The target is an amino-acid acetyltransferase from Gammaproteobacteria: MHEVKTLKYKQAHLSDLTKILELLETYELPTSDFKDHISNFIVAENNNMIAGVGAFETCGNLGLLRSFAVRQSHKNQGIAEQIFNLVKTKAKDSGINRFYLLTTTASQYFKRLGFTSCNRDDVPSSIKATKQFNELCPSSAVVMVLNL

The starting design is a 66-residue minibinder: NLKLVLEEFRRLYPDYTEKDFYIAYALYQFGRRKGKSDEEIKKFLIDNKFTPEVAEFLVEKFKKLQ

Folding the sequences together gives this model.
Amino acid sequence: MHEVKTLKYKQAHLSDLTKILELLETYELPTSDFKDHISNFIVAENNNMIAGVGAFETCGNLGLLRSFAVRQSHKNQGIAEQIFNLVKTKAKDSGINRFYLLTTTASQYFKRLGFTSCNRDDVPSSIKATKQFNELCPSSAVVMVLNL
Amino acid sequence: NLKLVLEEFRRLYPDYTEKDFYIAYALYQFGRRKGKSDEEIKKFLIDNKFTPEVAEFLVEKFKKLQ
């Protein structure tokens, strides 16, 4: 059956891992710390194709959004927002009350989701200590914050 | 075959899970597709919290499945 407009949203499964890695690489997102946060991945899939992914890293009661990508063929269908809503629910259920993210290209999109820009001096030490913040994202990335 | 490697892995390294094994296999396959050497893939596994001993074991076993 062909379900062109219907996507299944789920937590990542073992069978998804290689496909997730390929999507992250396609969008030049980090893969060097994949095992550290694989349990917090949400995927959007159709017929064993992954159309989108998104995740968070836990820093105590804070979360760092990361690894958001939507395949070009599926953009502008609300997929990133749906993934974000599920990531948000999972994070809140884990006791997280604030999200941070780093972005070079998507600040307008995340502003639409309620994020606001944040000075790097105001970023908590637990977020600054992450590999994403210290090593993986360029220093030119904008830091954004959202209270949950 | 991959299942035999999994069975041997679980016997030798019981503190690792079946999930860990399949994560390592996914990382190996990805590294090979990117043209990484065995040493580069071993480092990739170590970066992902596999010990050097386990990374060596897995890379050696996975390459024999080729």

The binder lays its second and third helices against a mostly helical site. There the target offers a hydrophobic patch of Leu14, Leu17 and Leu21, bordered by the acidic Glu22 and Glu25 and by a stretch running from the loop residue Thr31 to Lys35 and Asp36. Every structure and outcome described here is computed, and none comes from a binding measurement.

Each mutant is compared with the parent sequence, meaning the best design so far. Edits always refer to the binder.

## Mutant 1: positions 2 and 19

The edits are p.Leu2Ser and p.Lys19Asn. Leu2, in helix 1, has no steady target contact, while Lys19, in helix 2, grazes target Leu14, Ile38 and Ser39. The pair is predicted to be neutral, and the parent sequence stays. Ser2 gains no partner and Asn19 only brushes Leu14, suggesting that neither position contributes much.

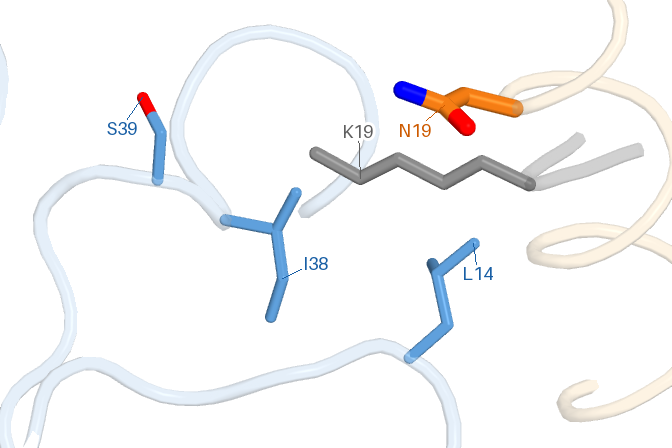
The p.Lys19Asn edit, with the old side chain in gray, the new one in orange, and target Leu14, Ile38 and Ser39 in blue. Each close-up shows one of several predicted models, with close polar atoms joined by dashes; the discussion ignores those that don't recur across predictions.

## Mutant 2: positions 27 and 33

In helix 2, p.Leu27Ala shortens a side chain resting on target Leu21, and p.Arg33Tyr replaces the salt-bridge partner of target Glu22. The mutant ranks lower and cannot be placed reliably on the target. Lost hydrophobic packing, lost charge pairing or both could be responsible.

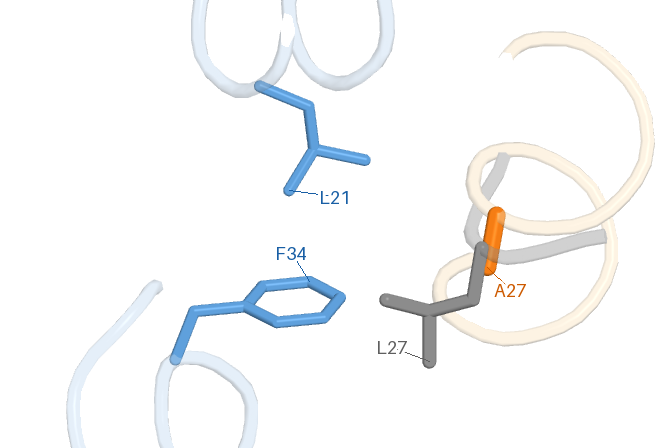
The p.Leu27Ala edit beside target Leu21 and Phe34.

## Mutant 3: positions 20 and 34

Here p.Asp20Tyr and p.Lys34His alter helix 2 residues that form salt bridges with target Lys35 and Glu25, respectively. The combination is predicted to be deleterious. No dependable binding arrangement emerges, plausibly because tyrosine and a mostly uncharged histidine cannot replace those ion pairs.

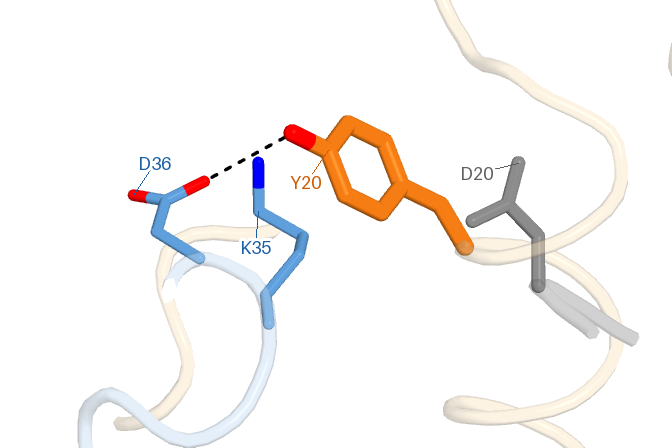
The p.Asp20Tyr edit near target Lys35 and Asp36.

## Mutant 4: positions 30 and 44

Binder Phe30, in helix 2, lies against target Leu21, Glu22 and Glu25, and Phe44, in helix 3, against target Thr31. With p.Phe30Arg and p.Phe44Tyr, the design ranks far lower, and its placement becomes uncertain. Despite the nearby glutamates, arginine may be a poor cover for Leu21, although the added tyrosine hydroxyl could also interfere.

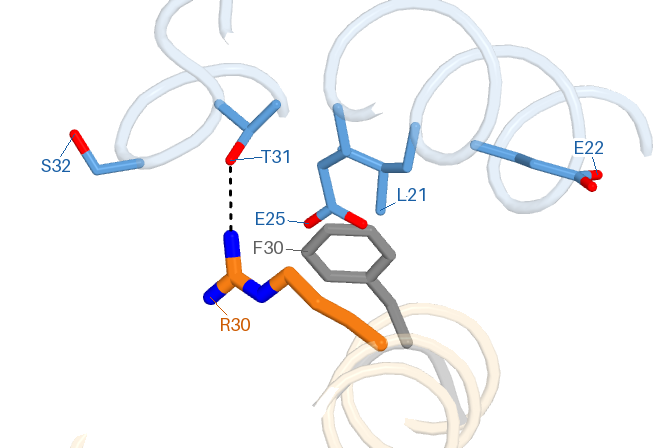
The p.Phe30Arg edit among target Leu21, Glu22, Glu25, Thr31 and Ser32.

## Mutant 5: positions 19 and 30

The edit p.Lys19Glu reverses a charge near target Leu14, while p.Phe30Tyr adds a hydroxyl to the ring covering target Leu21, Glu22 and Glu25. The ranking is about the same, so neither is kept. Glu19 rests on Leu14, and Tyr30 retains much of the packing while hydrogen bonding to Glu25 and the Leu21 backbone. Binder Asn48, however, loses two hydrogen bonds to the target backbone, which may offset the gains.

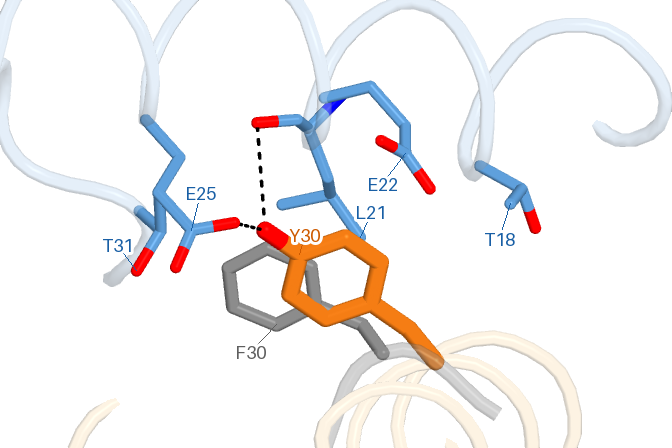
The p.Phe30Tyr edit with target Thr18, Leu21, Glu22, Glu25 and Thr31.

## Mutant 6: positions 19 and 44

This mutant combines p.Lys19Leu, at the fringe near target Leu14, with p.Phe44His, which changes the ring lying on target Thr31. It is predicted to be beneficial and becomes the parent sequence. Leu19 only skims Leu14, whereas His44 contacts target Thr31 and Ser32 and hydrogen bonds to the threonine's side chain and backbone. A polar ring probably suits this polar loop, though neither edit is tested alone.

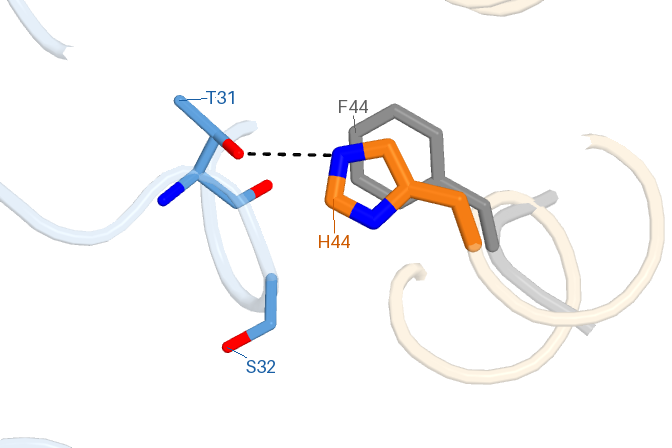
The p.Phe44His edit beside target Thr31 and Ser32.

## Mutant 7: positions 27 and 30

The edit p.Leu27Phe enlarges a residue touching target Leu21, and p.Phe30Val shrinks its neighbor one turn away, which touches Leu21, Glu22 and Glu25. The mutant ranks higher, and both edits are carried forward.

Phe27 reaches target Leu21, Thr31 and Phe34. Val30 keeps the old partners and adds target Thr18, which binder Ala26 and Gln29 now also meet, although His44 loses contacts with Thr31. Relocating the aromatic bulk may let helix 2 settle more closely onto the hydrophobic patch.

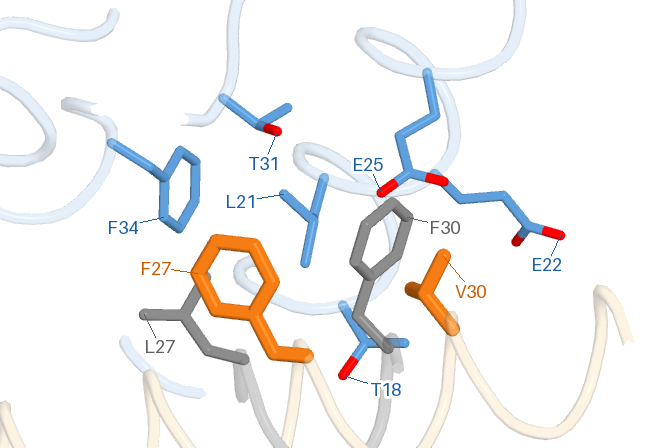
The p.Leu27Phe and p.Phe30Val edits with target Thr18, Leu21, Glu22, Glu25, Thr31 and Phe34.

## Mutant 8: positions 34 and 44

In the new parent sequence, Lys34 scarcely reaches target Glu25 and Thr26, and His44 has no consistent partner. Introducing p.Lys34Arg and p.His44Gln is predicted to be beneficial, and this mutant becomes the parent sequence.

Arg34 lies along Glu25 and hydrogen bonds to Thr26 and the backbone of target Glu22, while Gln44 hydrogen bonds to Glu25. Arginine's reach and multiple donors, together with glutamine's flexible amide, seem well matched to this acidic edge.

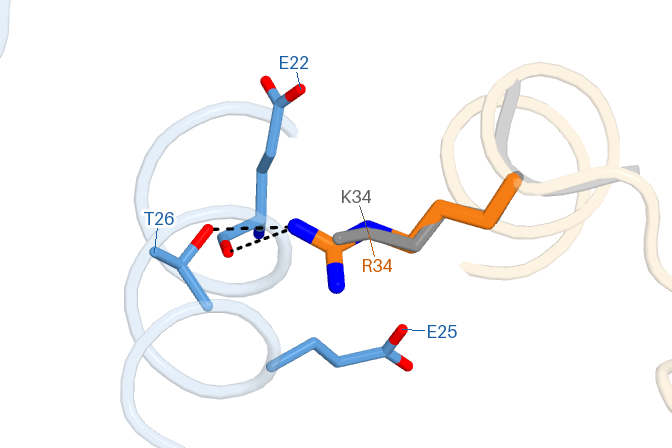
The p.Lys34Arg edit near target Glu22, Glu25 and Thr26.

## Mutant 9: positions 27 and 34

Next, p.Phe27Tyr modifies the ring against target Leu21, Thr31 and Phe34, and p.Arg34Glu reverses the charge facing target Glu22, Glu25 and Thr26. The result ranks far lower, with no convincing model of the complex. Burying a hydroxyl may be costly, and Glu34 is likely to repel the target's glutamates.

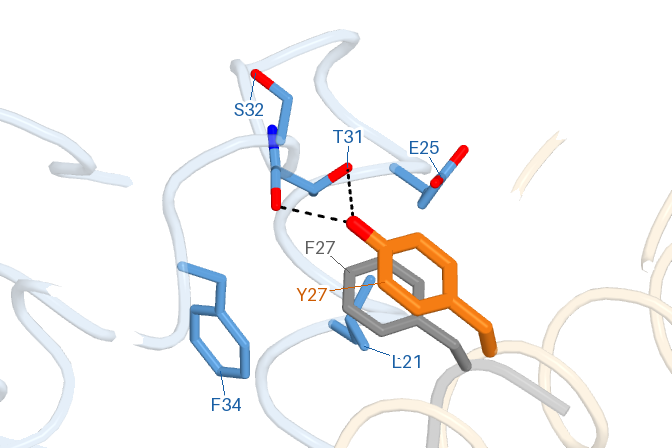
The p.Phe27Tyr edit among target Leu21, Glu25, Thr31, Ser32 and Phe34.

## Mutant 10: positions 18 and 26

In helix 2, p.Glu18Phe replaces a residue that grazes target Leu14, and p.Ala26His replaces a methyl group tucked against target Leu17 and Thr18. Together they are predicted to be strongly deleterious. The binder has no well-defined placement, perhaps because a ring cannot fit where alanine sits, though Phe18 may contribute.

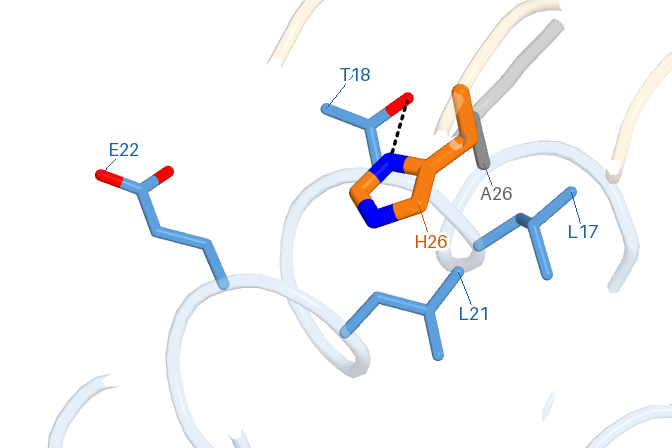
The p.Ala26His edit with target Leu17, Thr18, Leu21 and Glu22.

## Mutant 11: positions 22 and 44

Binder Tyr22, in helix 2, leans on target Leu14, and Gln44 hydrogen bonds to target Glu25. The mutant carrying p.Tyr22Glu and p.Gln44Leu ranks lower. Glu22 still meets Leu14, but Leu44 merely brushes target Thr31, and binder Leu19, Ile23 and Gln29 each lose an interaction. A carboxylate presumably covers leucine less well than a ring does, and the side chain of Leu44 cannot hydrogen bond.

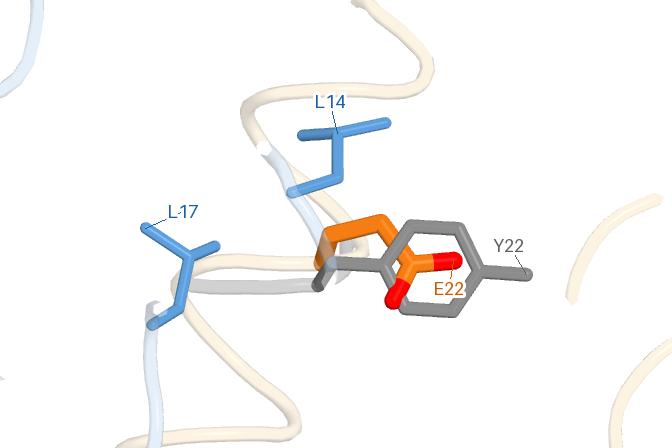
The p.Tyr22Glu edit beside target Leu14 and Leu17.

## Mutant 12: positions 26 and 47

The edit p.Ala26Asp changes the contact with target Leu17 and Thr18, while p.Asp47Ile changes a helix 3 residue resting on target Ser32. This design ranks far lower and yields no trustworthy complex. Forcing a charge against a largely nonpolar surface is a likely cause, but the effect of Ile47 cannot be separated from it.

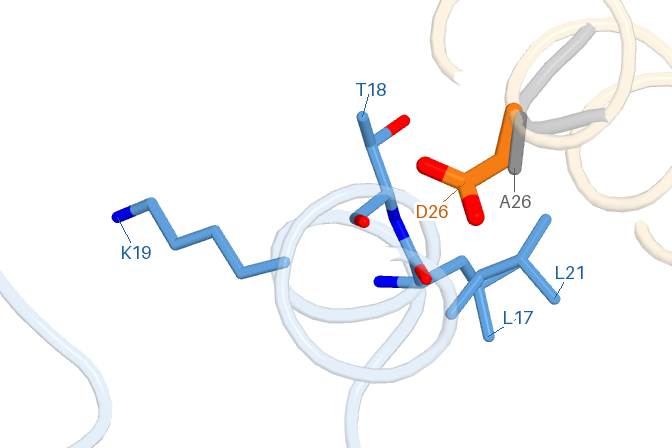
The p.Ala26Asp edit, overlaid on the parent sequence's pose, with target Leu17, Thr18, Lys19 and Leu21.

## Mutant 13: positions 26 and 47

The same positions, facing target Leu17, Thr18 and Ser32, now receive p.Ala26Glu and p.Asp47Ser. These edits are predicted to be strongly deleterious, and the binding geometry is unresolved. Since serine is a mild replacement, suspicion falls on the size and charge of Glu26, without proof.

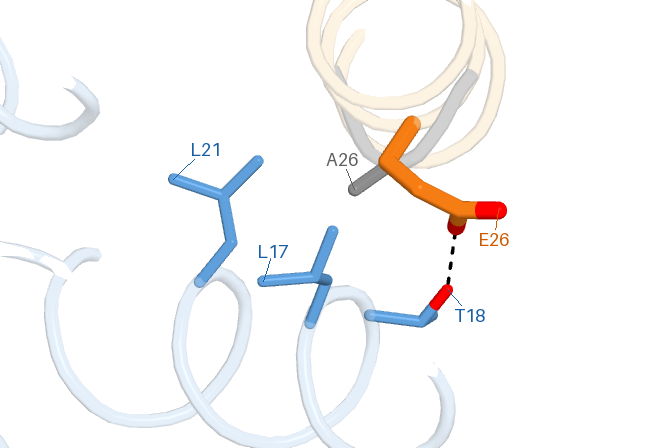
The p.Ala26Glu edit near target Leu17, Thr18 and Leu21.

## Mutant 14: positions 30 and 34

Here p.Val30Phe restores the original ring where valine meets target Thr18, Leu21 and Glu22, and p.Arg34Tyr replaces the arginine bonded to target Thr26 and the Glu22 backbone. The mutant ranks far lower and has no reliable placement. Phe30 is accommodated alongside Leu27 in the starting design, so it may crowd the larger Phe27. Losing arginine's hydrogen bonds could matter as much.

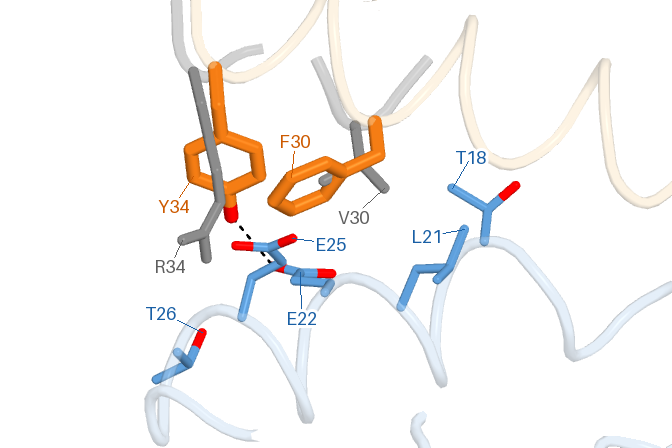
The p.Val30Phe and p.Arg34Tyr edits with target Thr18, Leu21, Glu22, Glu25 and Thr26.

## Mutant 15: positions 26 and 44

The edit p.Ala26Leu puts a larger hydrophobic group against target Leu17 and Thr18, and p.Gln44Tyr replaces the amide bonded to target Glu25. The predicted effect is strongly deleterious, leaving the interface undefined. Leucine adds no charge, so bulk alone may be a problem at position 26, although Tyr44 also appears in the low-ranking mutant 4.

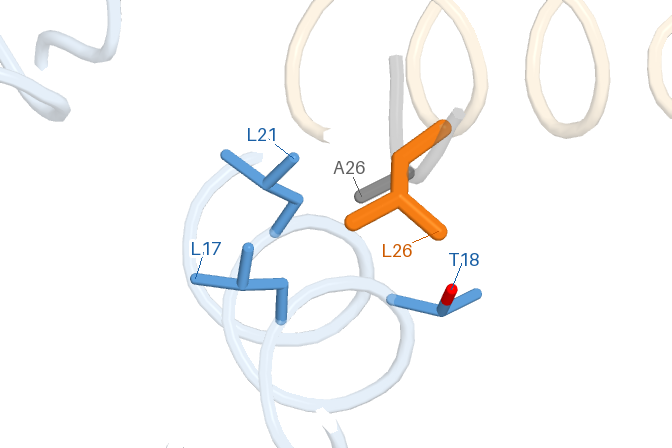
The p.Ala26Leu edit beside target Leu17, Thr18 and Leu21.

## Mutant 16: positions 27 and 47

Binder Phe27 covers target Leu21, Thr31 and Phe34, and Asp47 touches target Ser32. With p.Phe27Asp and p.Asp47Ser, the design ranks far lower. No credible bound arrangement is found. Aspartate probably sacrifices the ring's packing while introducing a poorly solvated charge, though Ser47 may share the blame.

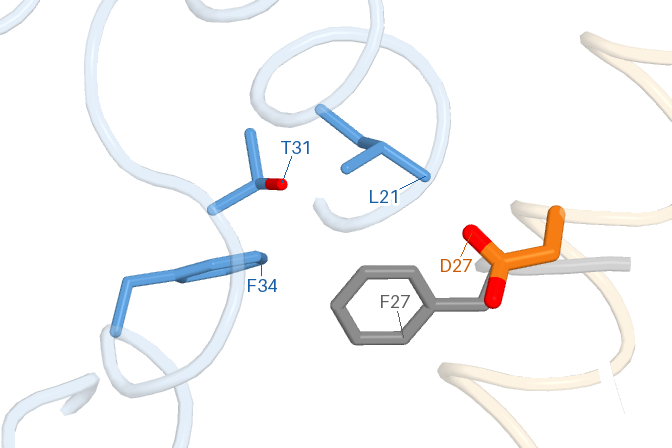
The p.Phe27Asp edit among target Leu21, Thr31 and Phe34.

## Mutant 17: positions 30 and 34

This mutant pairs p.Val30Trp, opposite target Thr18, Leu21 and Glu22, with p.Arg34Glu, opposite target Glu22, Glu25 and Thr26. It is predicted to be strongly deleterious. Trp30 contacts both glutamates and hydrogen bonds to Glu25 but leaves Thr18 and Leu21. Glu34 finds no steady partner, and binder Arg33 loses its salt bridge. Bulk and charge repulsion may together displace this end of helix 2.

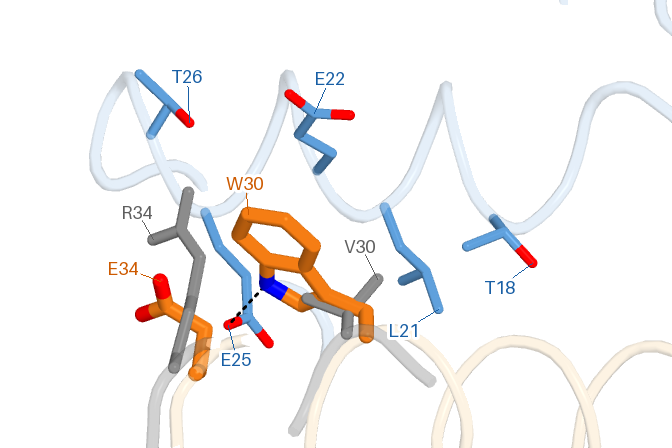
The p.Val30Trp and p.Arg34Glu edits near target Thr18, Leu21, Glu22, Glu25 and Thr26.

## Mutant 18: positions 18 and 48

The edit p.Glu18Tyr alters a marginal contact with target Leu14, while p.Asn48Leu replaces a helix 3 amide that hydrogen bonds to the backbone of target Thr31, Phe34 and Lys35. The mutant ranks far lower. Tyr18 makes no lasting contact, Leu48 rests on target Ser32, and binder Gln44 and Asp47 lose their partners. This suggests that Asn48 anchors helix 3 through bonds that the similarly sized leucine cannot make, although the edit is not isolated.

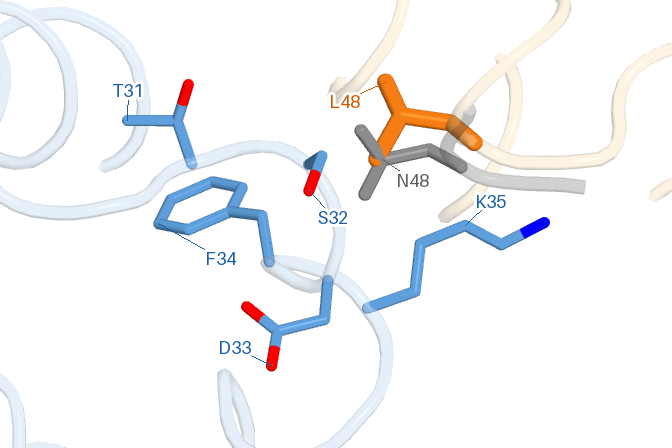
The p.Asn48Leu edit beside target Thr31, Ser32, Asp33, Phe34 and Lys35.

## What the predictions favor

The best design is mutant 8, which ranks far higher than the start and has a confidently predicted interface. Relative to the start, it carries p.Lys19Leu, p.Leu27Phe, p.Phe30Val, p.Lys34Arg and p.Phe44Gln.

Its sequence is: NLKLVLEEFRRLYPDYTELDFYIAYAFYQVGRRRGKSDEEIKKQLIDNKFTPEVAEFLVEKFKKLQ

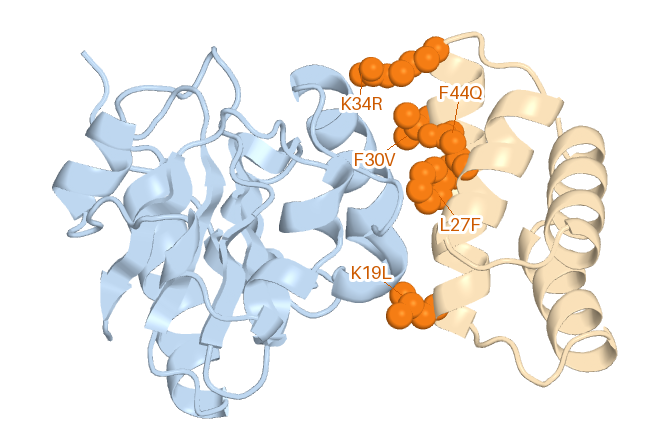
The final complex, with the target in pale blue, the binder in pale orange, and side chains that differ from the start as orange spheres.

Because the edits come in pairs, preferences at single positions are inferences. The predictions favor a closely fitted hydrophobic face on binder helix 2, with a small Ala26 against target Leu17 and Thr18, an aromatic Phe27 against target Leu21 and Phe34, and a compact Val30 beside it. Binder Leu19 and Tyr22 cover target Leu14, with position 19 appearing tolerant, and binder Ile23 meets target Phe34 and Lys35.

Around this face, the predictions favor complementary charges and hydrogen bonds. Binder Arg33, Arg34, Lys36 and Gln44 engage the target's edge at Glu22, Glu25 and Thr26, while binder Asp20 and Lys49 pair with target Lys35 and Asp36. The amide of binder Gln29 bonds to target Thr18, and that of Asn48 holds the target backbone.

The changes to avoid, according to these predictions, are bulk or charge at binder position 26, a small or polar group at 27, a large ring at 30 alongside Phe27, an acid at 34, and the loss of the salt bridges or of the amides at 44 and 48.